# Reading a nanobody interface on a Streptomyces recombinase

The starting design was a 114-residue nanobody set against a recombinase family protein from an unclassified Streptomyces, possibly a single domain of it.

Target: MKTEELTPSGDAPRAFIYDRHATATTAILDIRLDRCRAYALSQGWDIAGVWLDLGDHALGHHRPQFHALCMAMQETHGPAICLIGDWDRLTRDRAHGAEMRDKVRLAGGHCETAEGETNRSKERASSFGSLNPAL

Starting nanobody: QVQLQESGGGLVQAGGSLRLSCAASGSVSRPNQMGWYRQAPGKQREFVAISSFFSTSYAGSVKGRFTISRDNAKNTVYLQMNSLEPEDTAVYYCNVILGADQYWGQGTQVTVSA

The predicted pose of the binder on its target:
């Protein structure tokens, strides 16, 4: 029944929380994850899960947990959000960031930060929401 | 509800080996990640090794010396620690991510003497 049953929360966005962390010390990672959870709660979103690329996987273009997030997102019906603490949690490389945001769009969702910025270019994205000049 | 039980810590001489275990019990079905963190005296907690469905990650300081593995039938994660150094002295914590939730063990002490 549960795979075929419609639920009242089918319209609520589902948050797919992503982070990366290259160094071994993880206190800031815990803080960022708590911010993402609190943000999702404040929005009324269900949290689908947490995906973390740690160590060497936090660097360069090989992001196996980001890819796993996108795969899980493709299997989800309804609005889906790749939720990150800030844009640097994807990457600091402008071109790589655009590729990652495109992969999320192709998976059926969009990216949003725990500060409310989205890659859909909302008005608050002008707090300079693309962050392109800062890269 | 998930409970984590670590074991396998102890005192060992430099160059020695230890195997840590962490058994997850309760309402556990296919954790997204299982892994190990550690905290040395006077330092912040740091990631050691993570096993996920599609990948395994190690902190640079343990790569090549430590191996993480999982027994999914027992919901247990292991850390084989070889070529131990005094710098590896710490409390080692098991960590499990199950969907949106994160669980921590109580820790097991590893002490590596010169």
């Amino acid at each position: 029944m549960k795979t075929e049953e419609l639920t009242p929360s089918g319209d609520a966005p589902r948050a797919f929380i992503y982070d990366r962390h290259a160094t071994a010390t993880t206190a800031i990672l815990d803080i960022r994850l708590d911010r993402c959870r609190a943000y999702a709660l404040s929005q009324g979103w269900d949290i689908a899960g947490v995906w973390l690329d740690l160590g060497d996987h936090a660097l360069g273009h090989h992001r196996p947990q980001f890819h796993a997030l996108c795969m899980a997102m493709q299997e989800t019906h309804g609005p889906a959000i790749c939720l990150i603490g800030d844009w640097d949690r994807l990457t600091r490389d402008r071109a790589h960031g655009a590729e990652m945001r495109d992969k999320v769009r192709l998976a059926g969702g969009h990216c949003e930060t725990a500060e409310g910025e989205t890659n859909r270019s909302k008005e608050r994205a002008s707090s300079f929401g693309s962050l392109n000049p800062a890269l | 509800q998930v409970q984590l039980q670590e074991s396998g810590g102890g005192l060992v001489q430099a160059g020695g080996s230890l195997r840590l275990s962490c058994a997850a019990s309760g309402s556990v079905s296919r954790p997204n990640q299982m892994g190990w963190y550690r905290q040395a005296p006077g330092k912040q907690r740091e990631f050691v090794a993570i096993s996920s469905f599609f990948s395994t990650s190690y902190a640079g300081s343990v790569k090549g010396r430590f191996t993480i593995s999982r027994d999914n039938a027992k919901n247990t994660v292991y850390l084989q620690m070889n070529s131990l150094e005094p710098e590896d002295t710490a409390v080692y914590y098991c960590n499990v991510i199950l969907g949106a939730d994160q669980y921590w063990g109580q820790g097991t002490q590893v002490t590596v003497s010169a």

Every structure and verdict here came from computation, not measurement. Numbering runs sequentially along each chain, without an antibody scheme.

The nanobody used its framework as well as its loops. Framework Arg45 and Lys63 formed salt bridges with the target's Asp30 and Asp56, while Phe47 lay against target Ala24, Thr26, Leu54 and Gly55. CDR1 hydrogen-bonded to the backbone of target Val50, CDR2 reached from Leu54 to the helix bearing Pro64 through Met71, and CDR3 met Ile47 and Leu52.

Each variant was made from, and compared with, the best design so far, which we will call the reference.

## 1. S57D

We began in CDR2, where the nanobody's Ser57 hydrogen-bonded to the backbone of target Leu54. Should S57D be adopted in this design, the prediction ran, the target would be held far more weakly. No reliable binding arrangement emerged, so contacts could not explain the loss. Perhaps this interface could not accommodate another charge near the target's Asp53 and Asp56.

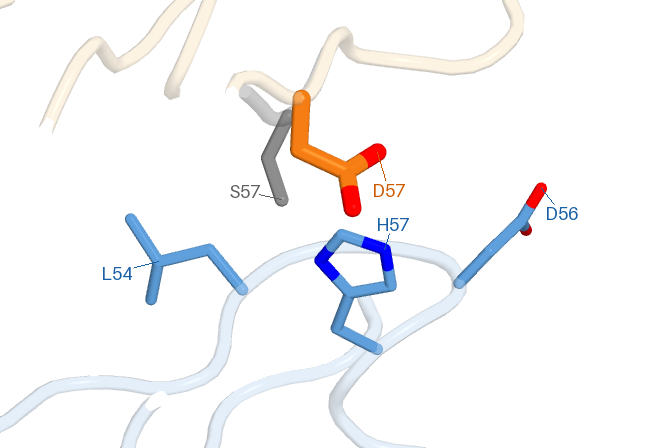
S57D laid onto the earlier design's pose near target Leu54, Asp56 and His57, with the old side chain gray, the new one orange and target residues blue. Here and below, any dashes link polar atoms that lie close in one sampled model; some don't hold up in repeat predictions, and the text doesn't count them.

## 2. A100V

Over in CDR3, Ala100 rested against target Ile47. Binding-wise, the A100V variant was predicted to be severely impaired. It could not be placed on the target with confidence. Valine branches right beside the backbone, and the loop may have lacked room for it.

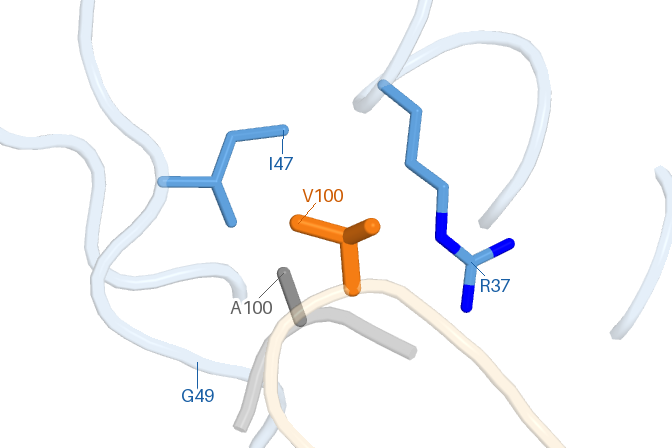
A100V with target Arg37, Ile47 and Gly49.

## 3. S55A

Ser55, in CDR2, leaned on target Pro64 and hydrogen-bonded to Gln65. The flag on S55A was a possible no-op for predicted affinity. Alanine kept the Pro64 contact, and the nanobody's Ser52 picked up a hydrogen bond to Gln65. The hydroxyl at 55 thus seemed dispensable, perhaps because a neighbour could cover for it. With nothing gained, the reference stood.

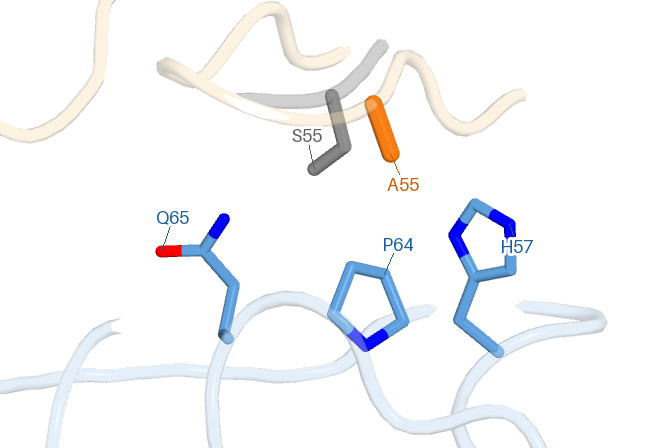
S55A with target His57, Pro64 and Gln65.

## 4. G99Y

Gly99, in CDR3, only grazed the target's Ala48, Gly49 and Val50. The short version for G99Y was that binding would likely be much worse, according to the model. No trustworthy complex was found. A light contact need not mean spare room, and glycine also permits backbone turns that other residues find costly.

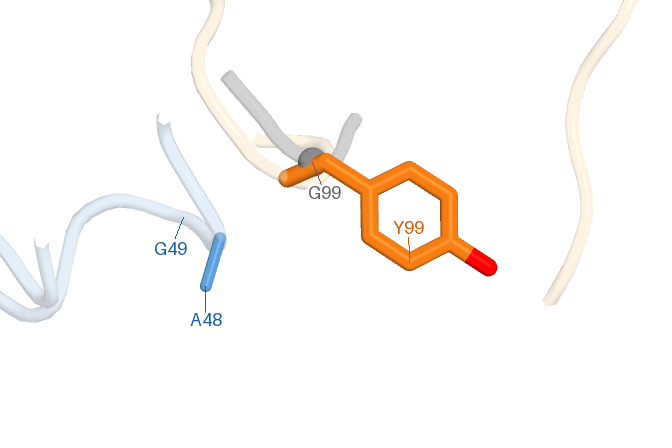
G99Y with target Ala48 and Gly49.

## 5. S55P

Next came proline at nanobody position 55, where serine touched target Pro64 and Gln65. If tested, S55P was expected to come out far behind the reference. Its position on the target was left uncertain. Since alanine had been tolerated, the missing hydroxyl was an unlikely cause; more plausibly, proline's ring distorted the CDR2 turn.

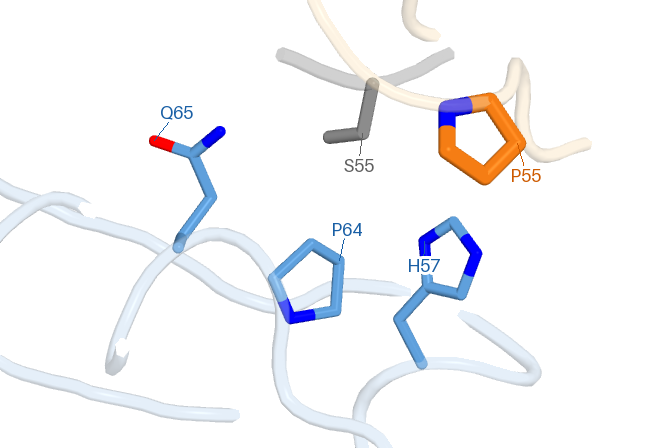
S55P with target His57, Pro64 and Gln65.

## 6. S55R

The same serine, with its contacts to target Pro64 and Gln65, then became arginine. With S55R, the modelled hold on the target was much weaker. Again there was no dependable structure to inspect. Taken together, the substitutions here suggested a site suited to a small residue that leaves the backbone unconstrained.

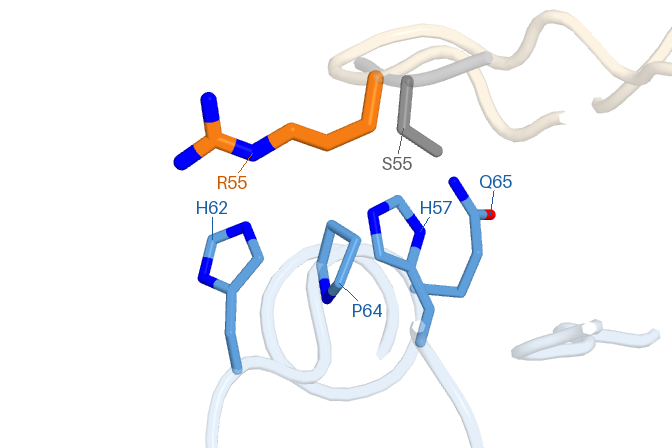
S55R with target His57, His62, Pro64 and Gln65.

## 7. G99N

Back in CDR3, asparagine replaced the glycine that skimmed target Ala48 through Val50. In terms of predicted binding, G99N was impaired. Yet Asn99 made a backbone-to-backbone hydrogen bond with target Val50, and the nanobody's Ser52 gained one to Gln65. Those contacts did not explain the decline. As with tyrosine, the cost may have lain in giving up glycine's compactness or flexibility.

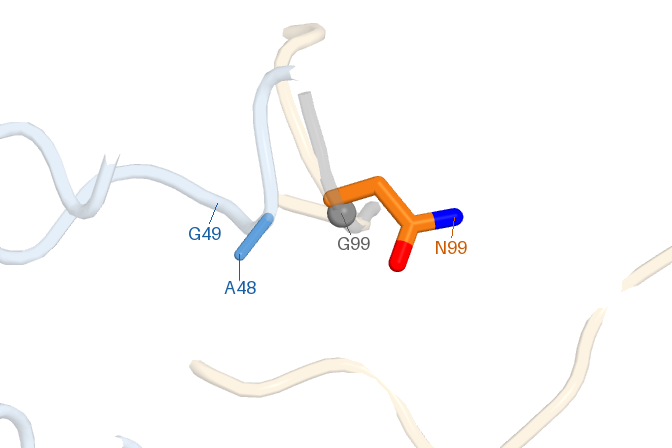
G99N with target Ala48 and Gly49.

## 8. I97W

Ile97, also in CDR3, packed against target Leu52. I97W was flagged for a possible gain in computed affinity, and it became the reference. Tryptophan kept Leu52 and reached target Leu33 and Val50 as well, probably because its broad ring could cover a hydrophobic patch spanning helix and strand. CDR2 also made new contacts, Ser55 with target His57 and Ser57 with Leu54.

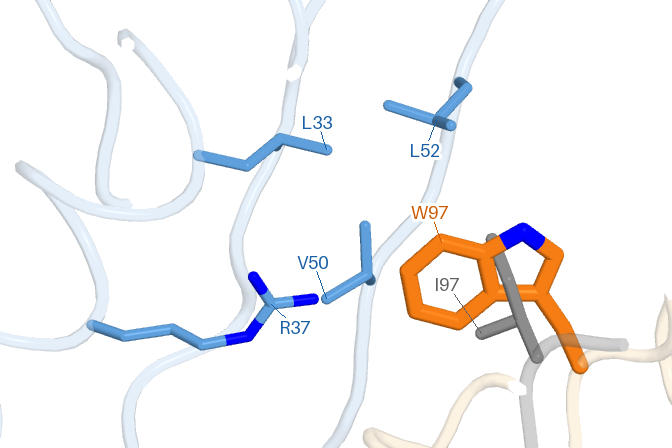
I97W with target Leu33, Arg37, Val50 and Leu52.

## 9. S52L

With Trp97 in place, we turned to CDR2's Ser52, which sat against target Gln65. In short, S52L was predicted to bind far worse. Leucine itself touched more of the target, meeting His57, Pro64 and Gln65, but the nanobody's Phe54 lost His67, Ala68 and Met71. The larger side chain seemed to wedge the loop away from the helix, sacrificing its neighbour's packing.

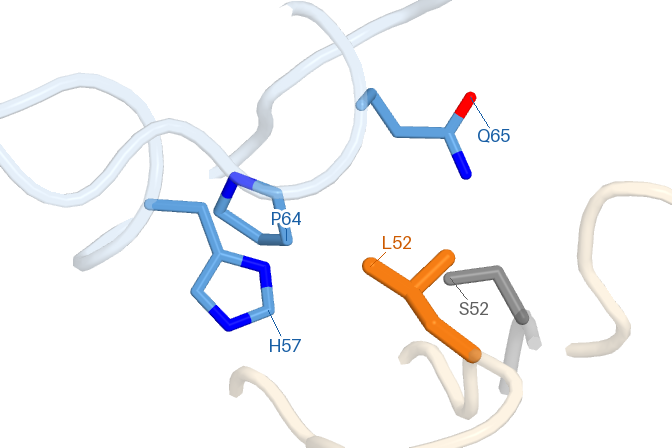
S52L with target His57, Pro64 and Gln65.

## 10. S57D

In the Trp97 reference, the nanobody's Ser57 both packed against target Leu54 and hydrogen-bonded to its backbone. Put to the test here, S57D was expected to finish ahead of the reference, and it was carried forward.

Asp57 lay against target Leu54 and His57 and hydrogen-bonded to the histidine, a natural partner for a carboxylate. The nanobody's Gln33 gained a bond to the backbone of target Leu52, although Ser55 and Thr56 let go of His57, and Phe54 of His67. This very substitution had fared badly in the starting design. Trp97 was the only sequence difference, so it may have settled the interface enough for aspartate to find its partner.

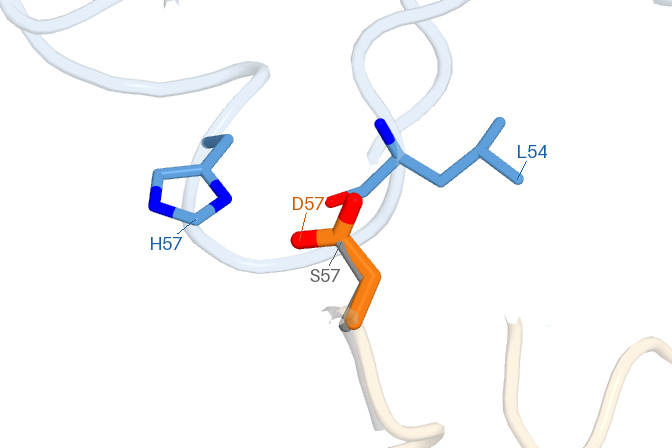
S57D with target Leu54 and His57.

## 11. F54I

Phe54, in CDR2, covered target Ala68 and Met71. Were F54I adopted, the target was predicted to be held more weakly. Isoleucine touched Pro64 and Ala68 but missed Met71. The nanobody's Gln33 lost its bond to Leu52, and Ser52 traded packing on Gln65 for a hydrogen bond. Greasiness alone appeared insufficient without the ring's reach along the helix.

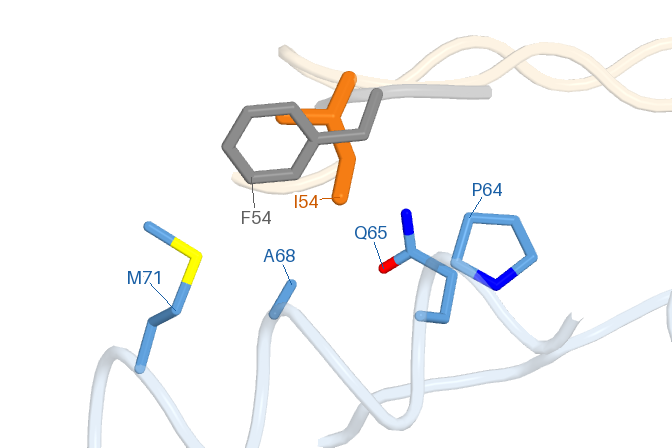
F54I with target Pro64, Gln65, Ala68 and Met71.

## 12. A100G

By now, CDR3's Ala100 both packed against target Ile47 and hydrogen-bonded through its backbone to Arg37. As for binding, A100G was computed to be an improvement, and it became the reference. Glycine merely brushed target Arg37, Ile47, Gly49 and Val50, while the nanobody's Asp57 gained a bond to the backbone of Leu54. Local contacts did not account for the benefit. Removing the methyl may have let the whole nanobody seat better, which would fit the earlier result with valine.

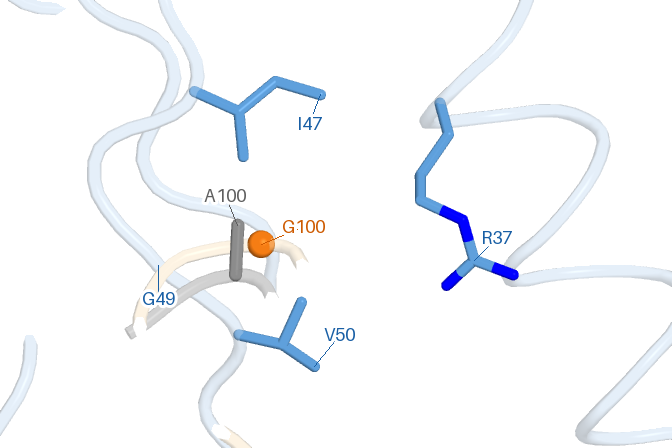
A100G with target Arg37, Ile47, Gly49 and Val50.

## 13. Q33V

In CDR1, Gln33 hydrogen-bonded to the backbone of target Leu52. The flag on Q33V was a possible large loss of predicted affinity. Valine made only a glancing contact with target Val50. Short and nonpolar, it could neither reach the same spot nor supply the bond, which probably explained the drop.

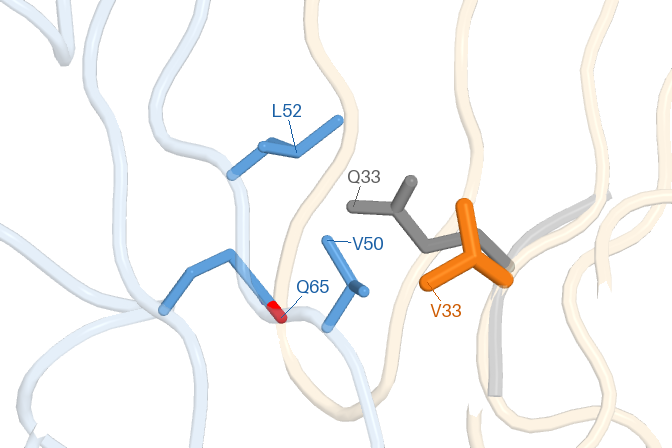
Q33V with target Val50, Leu52 and Gln65.

## 14. Q33M

Methionine then replaced that glutamine, the partner of target Leu52's backbone. The short version for Q33M was likely worse binding in the model. Methionine did pack against Leu52, and the setback was smaller than with valine. Length apparently recovered something, but did not replace an amide bonding to the target's strand.

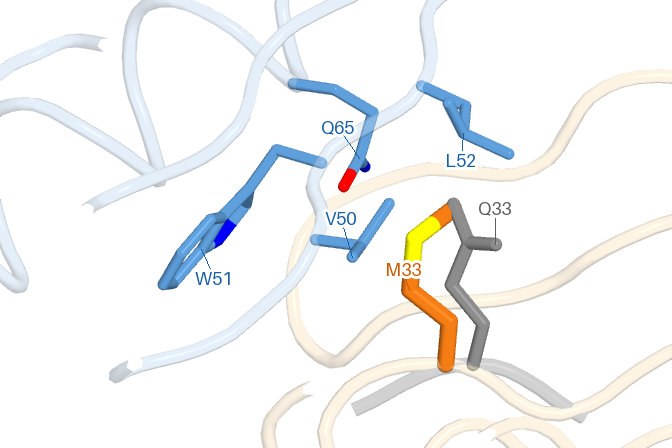
Q33M with target Val50, Trp51, Leu52 and Gln65.

## 15. G100Y

The nanobody's Gly100 lay lightly against target Arg37, Ile47, Gly49 and Val50. If tested, G100Y was predicted to trail the reference by a wide margin. Tyrosine packed on Ile47, but hydrogen bonds vanished elsewhere: from the nanobody's Gln33 to Leu52, Phe53 to Gln65, and Asp57 to Leu54. Bulk here seemed to shift the entire interface.

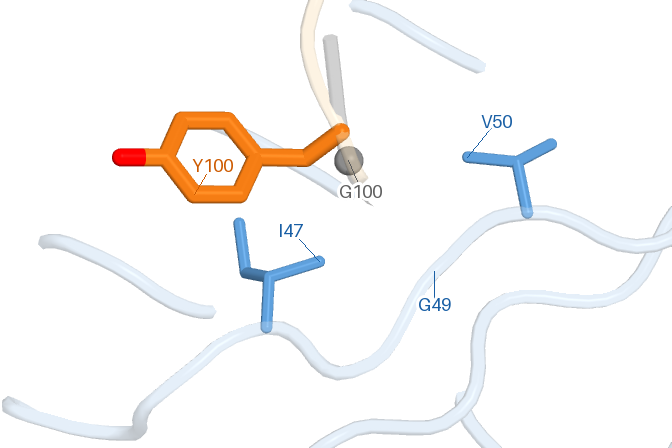
G100Y with target Ile47, Gly49 and Val50.

## The resulting design

The best design was variant 12, carrying S57D+I97W+A100G. It was predicted to bind far better than the starting nanobody, with a confidently modelled interface.

Final nanobody: QVQLQESGGGLVQAGGSLRLSCAASGSVSRPNQMGWYRQAPGKQREFVAISSFFSTDYAGSVKGRFTISRDNAKNTVYLQMNSLEPEDTAVYYCNVWLGGDQYWGQGTQVTVSA

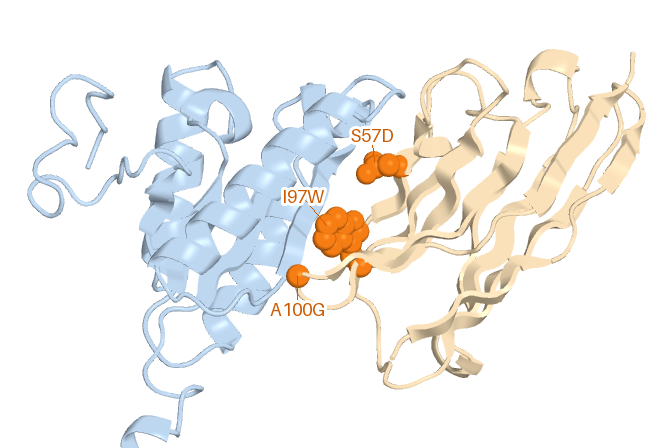
The whole final complex, with the target pale blue, the nanobody pale orange and side chains that differ from the start as orange spheres.

## What this target wanted

The predictions favored large aromatics at nanobody positions 97 and 54: tryptophan over the target's Leu33 and Val50, and phenylalanine over Ala68 and Met71. Along the target's strand they favored polar partners for the backbone, with Gln33 bonding to Leu52 and Asp57 to Leu54. That aspartate also engaged His57, but it sat near the like-charged Asp53 and helped only once Trp97 was present.

The nanobody's Asn32 bond to Val50, its Phe47 packing and its Arg45 and Lys63 salt bridges appeared in both starting and final designs, though none was tested by substitution.

Elsewhere the predictions favored staying small, with glycine at 99 and 100, serine at 52, and serine or alanine at 55. They argued against bulk at those positions, proline at 55, isoleucine at 54 and nonpolar replacements at 33, even when the new side chain found contacts of its own.